Scientist: A loop glutamate on our target, the phage head closure protein from Anaerotignum, meets both CDR1 and CDR2 of the starting nanobody.

The target sequence is: MYNDVVTLLAEKTVRDEVGTKQTFYEEREVFAEELPINQSEFFKCRETGLRPALCLRIPYGEYEQEEVLRFGGRLYSVYRFRNGFHHTELYCEARSGLYEHKG

The starting binder is: EVQLLESGGGEVQPGGSLRLSCAASGFAFARYRMSWYRQAPGKQREWVSEIRINGRTDYAESVKGRFTISRDNAKNTLYLQMSSLRAEDTAVYYCAKDGYIFDPGNGQHWGQGTLVTVKP

A model of the two together, with the target as the first chain:
């Protein structure tokens, strides 16, 4: 059951003539359920140095391949996702830094 | 320290193919968006392609359908497969580690580049 909410941070980017980008994020709240992270995920991540910290299930069709999300007041990177029939699972690592929501 | 070492450049005829590689070290490669840029003689450096942490890729319009960016996080290596090469693709190609906007001490870094020459 989706008893939580996650904020997906959709990157909006304009690139200038040399490819330098100016980036802001649009926020979109979607229903979410936190799932346990199983042992196999930690094992898969040992080779790459990633540290799984959050697994979320959100409704099918809500994920637009956003790279960053906010959950429980913390920022996470989505390092992989998996689509199922009725939901998408997001596998996330906690990221350092501060996000100031500007609107 | 961040090091990015490009290789795979060379001379090729129009319509030919090359695969560029970029060996990365000194940072947690899997945690960062990676990009390719290029600079033709006498021109400004331009963005070519990027690959995000979650595997999403994006390309400049001038290379869509001809170039494919990929990464191997276990080998800390970024790739650019170039096909249907044209004279306008002649440039020094640079691998870049992108900065992470939510971590101010973690800016963009560049390699030294590898030359691609497409013969007329």
């Amino acid at each position: 059951m989706y008893n939580d909410v996650v904020t997906l941070l959709a990157e909006k980017t304009v690139r200038d003539e040399v490819g330098t980008k100016q980036t802001f994020y649009e926020e979109r709240e979607v229903f979410a359920e936190e799932l346990p992270i199983n042992q196999s995920e930690f094992f898969k991540c040992r080779e790459t140095g990633l540290r799984p910290a959050l697994c979320l299930r959100i409704p099918y069709g809500e994920y637009e391949q956003e790279e960053v999300l906010r959950f429980g007041g913390r920022l996470y990177s989505v390092y992989r996702f998996r689509n199922g029939f009725h939901h998408t699972e997001l596998y996330c690592e906690a990221r350092s830094g501060l996000y100031e929501h500007k609107g | 320290e961040v090091q990015l070492l490009e290789s795979g450049g060379g001379e090729v005829q129009p319509g030919g193919s090359l695969r560029l590689s970029c060996a990365a070290s000194g940072f947690a490669f899997a945690r960062y968006r990676m990009s390719w840029y290029r600079q033709a003689p006498g021109k400004q450096r331009e963005w070519v392609s990027e690959i995000r942490i979650n595997g999403r890729t994006d390309y400049a319009e001038s290379v869509k359908g001809r170039f494919t960016i990929s990464r191997d996080n276990a080998k800390n290596t970024l790739y650019l497969q170039m096909s249907s090469l044209r004279a306008e693709d002649t440039a020094v190609y640079y691998c870049a580690k992108d900065g992470y906007i939510f971590d101010p001490g973690n800016g963009q870094h560049w390699g030294q580049g590898t030359l691609v020459t497409v013969k007329p």

That glutamate is E67, numbering sequentially along each chain, with no antibody scheme. What are the answers based on?

Colleague: Every structure and binding outcome is a prediction from a modelled interface, not a measurement.

Scientist: Binder F102, in CDR3, rests against target Y25, V68, L75 and Y99. Following F102L, how does the binder compare with the starting design?

Colleague: It is predicted to bind worse, with no reliable placement on the target. The smaller leucine may cover this largely hydrophobic patch less well than the ring.

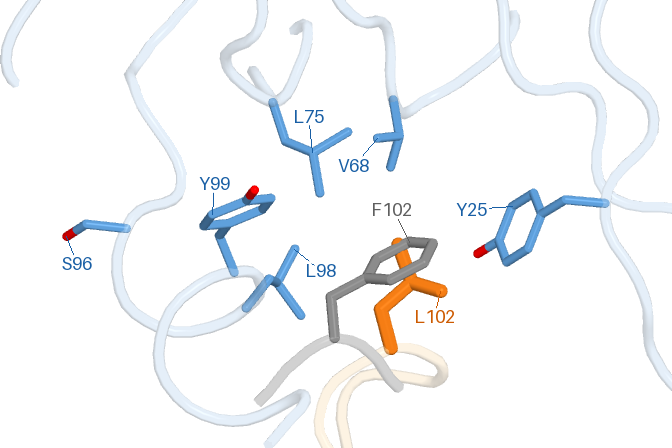
F102L beside target Y25, V68, L75 and Y99, with the old side chain gray, the new one orange and target residues blue. The close-ups each come from a single predicted structure, whose polar contacts are dashed; the text counts only contacts that most of the models share.

Scientist: Binder R33 in CDR1 forms salt bridges with target E11 and E67. R52 in CDR2 pairs with E11 and touches E67, while Y100 in CDR3 meets target R95. Does R33Q/R52Y/Y100P weaken binding?

Colleague: Yes, predicted binding falls sharply, and the pose is uncertain. Losing both positive charges near the glutamates could matter, as could proline's rigidity, but this trial cannot separate them.

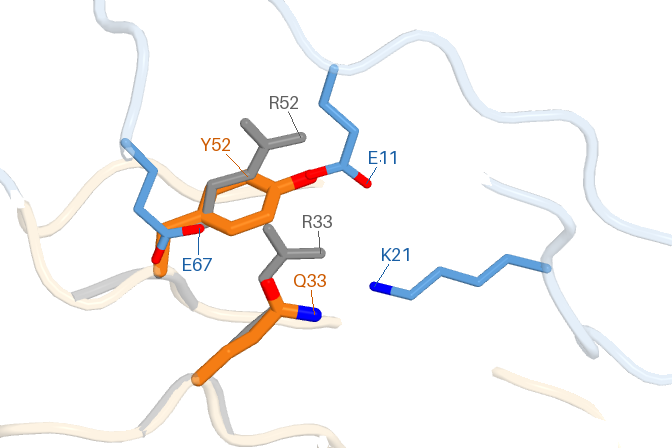
R33Q/R52Y overlaid on the earlier pose, with target E11, K21 and E67.

Scientist: Binder D103, in CDR3, only grazes target S96. Would D103G hurt the binder's grip?

Colleague: Yes, it is expected to weaken it greatly, leaving no dependable pose. So slight a contact doesn't explain that. Perhaps glycine makes the loop too flexible.

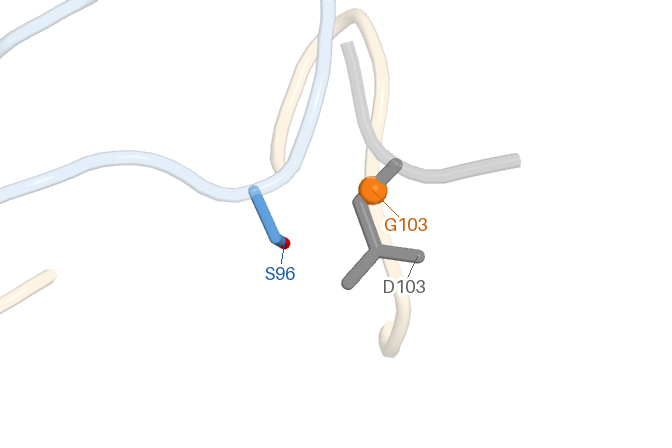
D103G beside target S96.

Scientist: Binder N54, in CDR2, hydrogen-bonds to target Y63 and the backbone of Q65 and E66. In what direction, if any, would N54F move binding?

Colleague: Predicted binding stays about level, so N54 remains. The ring lies against target Q65 and the strand from V78 to F81, and binder R56 gains a hydrogen bond to target E64's backbone. Losses may offset this: asparagine's hydrogen bonds go, along with some contacts from binder A30 and R31.

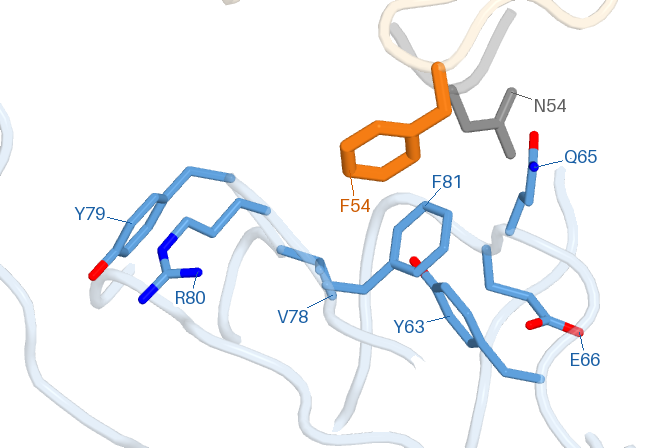
N54F with the old binder overlaid on the new pose, near target Y63, Q65, E66 and V78 to F81.

Scientist: Tell me whether F102M, replacing the ring against target Y25, V68, L75 and Y99, affects binding.

Colleague: It seems to: computed binding is far weaker, and the binder has no clear placement. Methionine is hydrophobic but flexible, which suggests that this patch also needs the right shape.

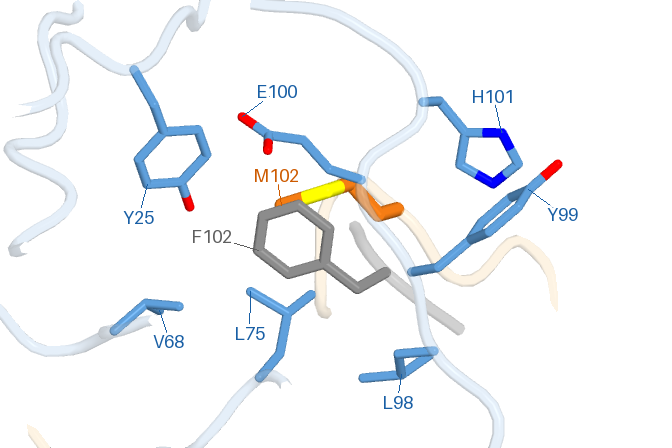
F102M among target Y25, V68, L75, L98 and Y99.

Scientist: Binder Y100 leans on target R95. Following Y100D, how does binding compare with the running best, still the starting design?

Colleague: It is predicted to be comparable, so the mutation isn't kept. Aspartate forms a salt bridge with R95, plausibly making up for the tyrosine's packing.

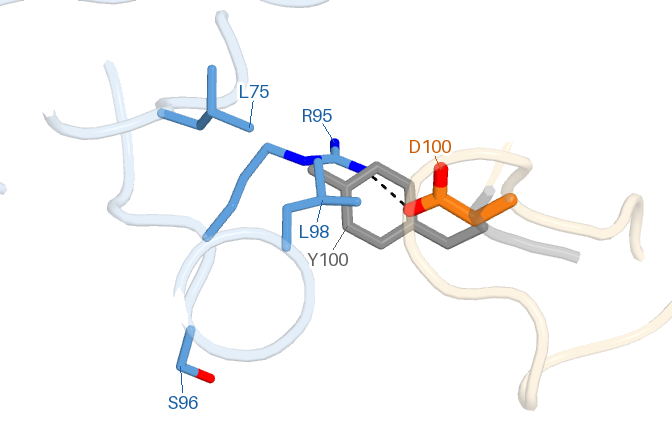
Y100D near target L75, R95, S96 and L98.

Scientist: Binder R33 pairs with target E11 and E67, but also sits near the positive K21. Does R33D weaken binding?

Colleague: Yes, severely in the prediction, with no trustworthy pose. Aspartate is probably repelled by the glutamates, outweighing any attraction to K21.

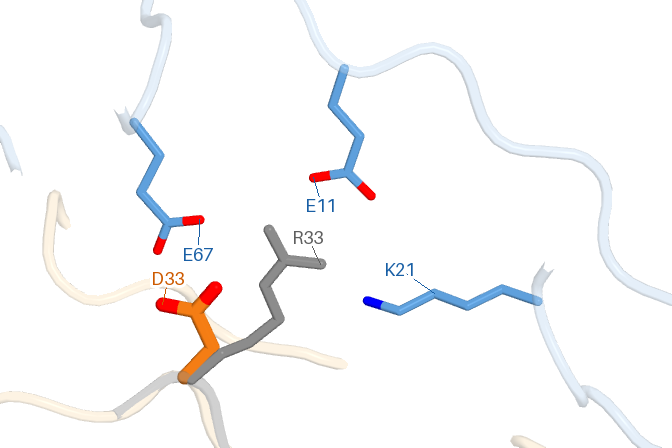
R33D overlaid on the earlier pose, with target E11, K21 and E67.

Scientist: Would N54L hurt the grip, given asparagine's hydrogen bonds to target Y63, Q65 and E66?

Colleague: No, it improves predicted binding and becomes the running best. Leucine settles against target V78, Y79, R80 and F81, while binder N73 loses touch with target T48. Nonpolar packing on this strand likely helps, and leucine may fit more easily than the bulkier phenylalanine.

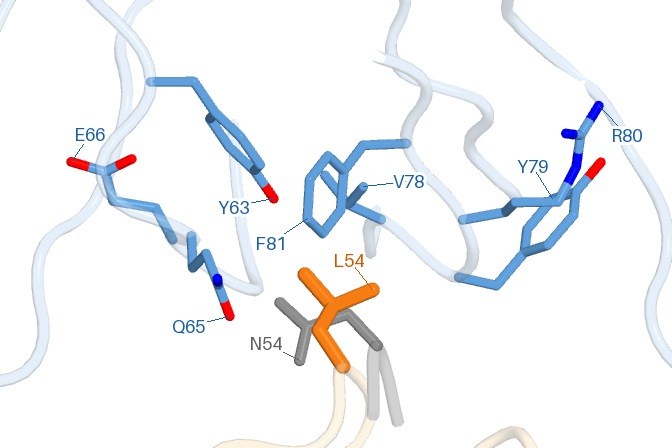
N54L beside target Y63, Q65, E66 and V78 to F81.

Scientist: With L54 in place, binder F102 contacts target L9, Y25, V68 and L75. Which way, if any, would F102I move binding?

Colleague: Downward, by prediction. Isoleucine makes no consistent target contact, and binder Y100 loses its contact with target V68. Branching close to the backbone, isoleucine probably cannot match the ring's reach and flat surface.

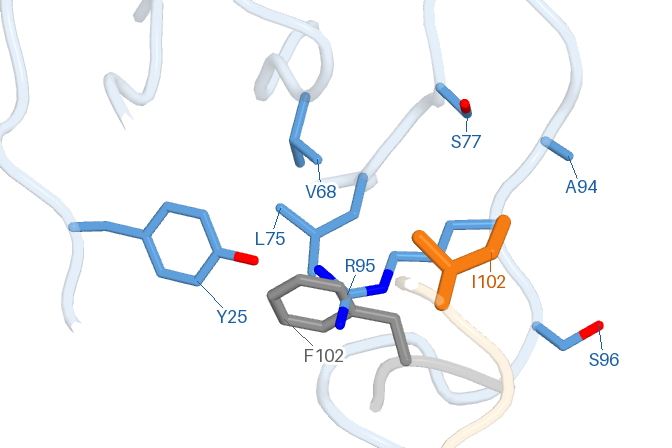
F102I near target Y25, V68, L75 and R95.

Scientist: Binder A30 in CDR1 touches target L50, R52 touches target E67, and L54 covers the V78 to F81 strand. Tell me whether A30G/R52G/L54N affects binding.

Colleague: It seems to: modelled binding weakens greatly, and no convincing pose emerges. Undoing the leucine gain probably contributes, and the glycines may loosen their loops, but each mutation's share is unknown.

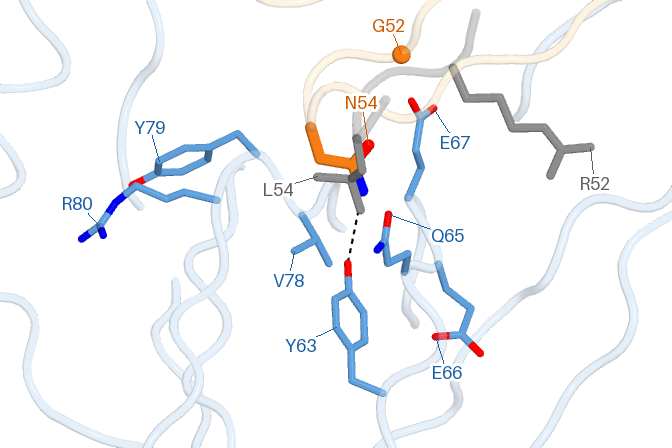
R52G/L54N with target Y63, Q65 to E67 and V78 to R80.

Scientist: In the running best, binder L54 lies on that strand, Y100 meets target V68 and R95, and D103 forms a salt bridge with R95. Following L54D/Y100Q/D103E, how does binding compare?

Colleague: It is predicted to be far worse, with the placement unresolved. Burying a charge where leucine sits could be costly, though the CDR3 mutations may also contribute.

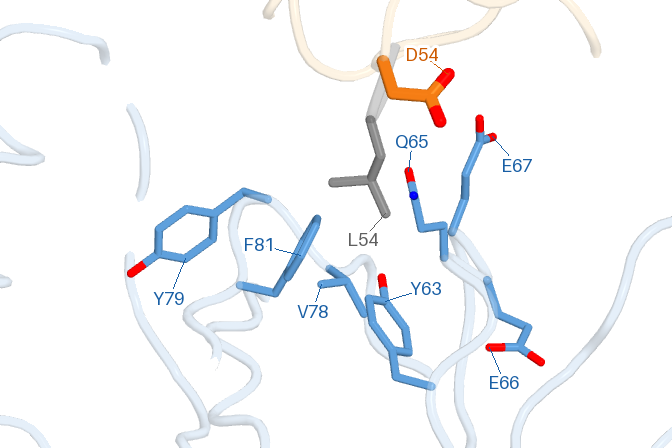
L54D near target Y63, E67, V78, Y79 and F81.

Scientist: Binder A30 sits against target L50. Does A30N weaken binding?

Colleague: No, predicted binding looks unaffected, and alanine stays. Asparagine only brushes target T48 and L50. Binder Y100 and I101 gain contact with target E11, and Y100 hydrogen-bonds to E67 but leaves R95. Binder R33 loses its E11 salt bridge, and R31 its packing against target E93. These shifts may cancel out.

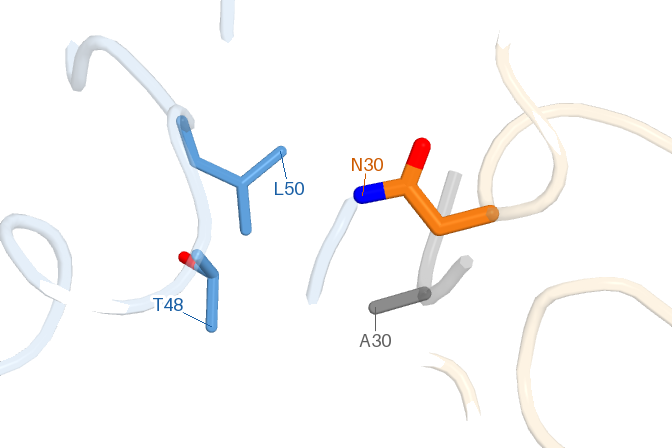
A30N beside target T48 and L50.

Scientist: Binder R52 lies against target E67. Would R52Y hurt the grip?

Colleague: No, binding is expected to hold steady, so the running best is unchanged. Tyrosine also rests on E67, suggesting that arginine's charge is dispensable here.

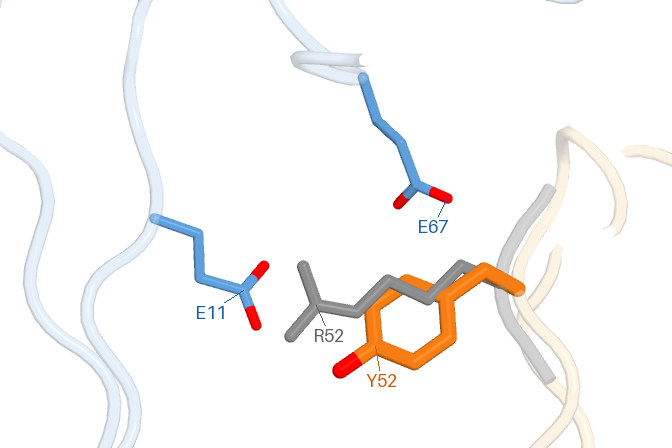
R52Y with target E11 and E67.

Scientist: Binder A30 contacts target L50, R33 pairs with target E11 and E67, and Y100 touches target V68 and R95. In what direction would A30M/R33K/Y100I move binding, if at all?

Colleague: Steeply downward in the prediction, without a reliable pose. Lysine keeps the charge, so altered size or geometry is a likelier cause, at any of these positions.

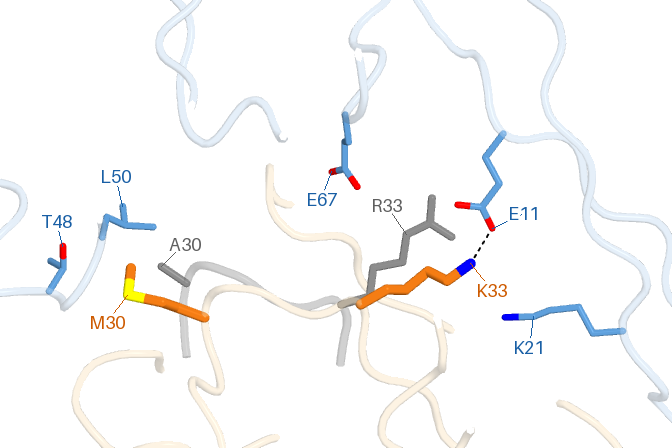
A30M/R33K near target E11, K21, T48, L50 and E67.

Scientist: Binder A28, in CDR1, scarcely reaches target T48 and G49. Tell me whether A28T affects binding.

Colleague: It seems to: predicted binding improves, and T28 joins L54 in the running best. Threonine fits against G49, although binder R31 loses its hydrogen bond to that residue's backbone. The slightly larger side chain may fill a gap.

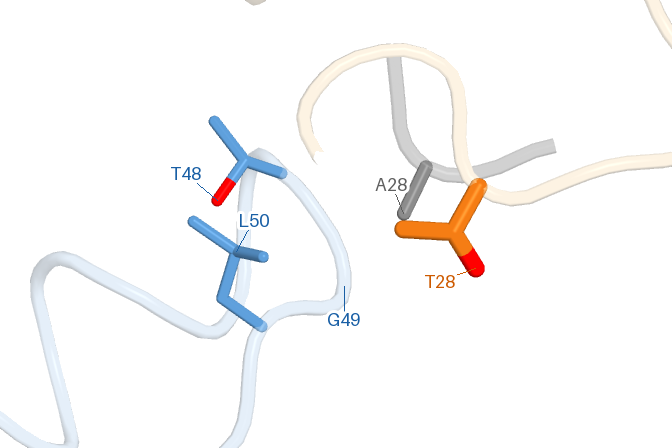
A28T beside target T48, G49 and L50.

Scientist: Binder E50, in CDR2, forms salt bridges with target R15 and K21. Following E50W, how does the binder compare with the running best?

Colleague: It is predicted to bind far worse. Tryptophan finds no stable contact, and binder framework residue W47 loses target R15, V18 and G19, although binder L54 gains contacts with target E67. The salt bridges probably hold this side of the interface together.

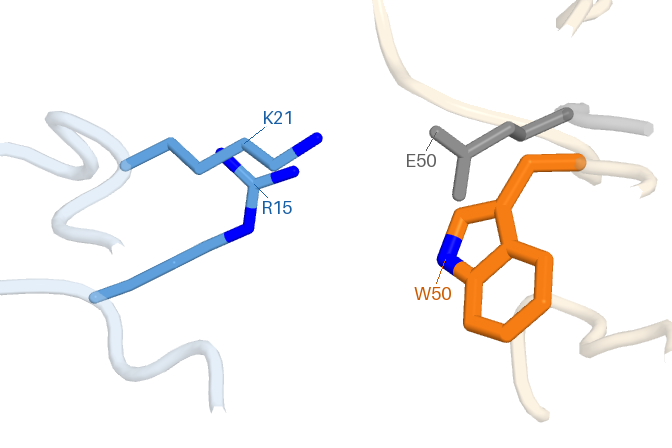
E50W with target R15 and K21.

Scientist: Binder R33 still pairs with target E11 and E67 near K21, R52 touches target E67, and I101 in CDR3 touches target Y25. Does R33H/R52G/I101P weaken binding?

Colleague: No, it strengthens predicted binding, and all three mutations are kept. H33 hydrogen-bonds to and rests against target E67, G52 just skims it, and P101 makes a backbone hydrogen bond to target R95. Binder L54 gains E67, both it and R56 leave target Q65, and binder E50 ends up near the like-charged target E11. Histidine may ease repulsion from K21, and proline may steady CDR3, but no mutation can be credited alone.

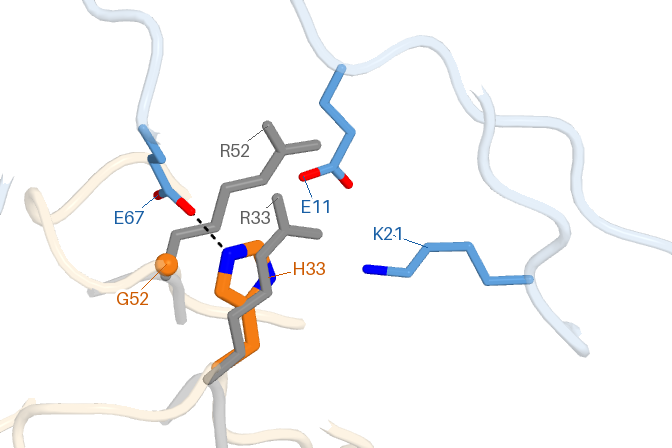
R33H/R52G with target E11, K21 and E67.

Scientist: Which design comes out best overall?

Colleague: The one carrying A28T/R33H/R52G/N54L/I101P. It is predicted to bind far better than the start, with a confidently modelled interface.

Its sequence is: EVQLLESGGGEVQPGGSLRLSCAASGFTFARYHMSWYRQAPGKQREWVSEIGILGRTDYAESVKGRFTISRDNAKNTLYLQMSSLRAEDTAVYYCAKDGYPFDPGNGQHWGQGTLVTVKP

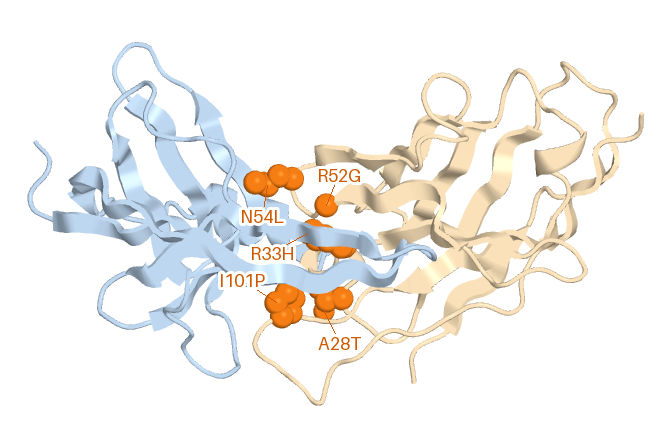
The final complex, with the target pale blue, the binder pale orange and side chains that differ from the start as orange spheres.

Scientist: So what does this target want from a binder?

Colleague: The predictions favor phenylalanine at binder position 102, against target Y25, V68 and L75, and glutamate at 50, facing target R15 and K21, with binder W47 alongside. They favor leucine at 54 on the target strand around V78, and threonine at 28 against target G49. Position 33 seems to suit a hydrogen-bond donor for target E67, with histidine favored in the company of G52 and P101. Binder positions 30, 52 and 100 each tolerate the single mutation tried there.

They argue against swapping the ring at 102 for leucine, isoleucine or methionine, and against aspartate at 33, tryptophan at 50 or glycine at 103, even though that position's starting contact looks minor.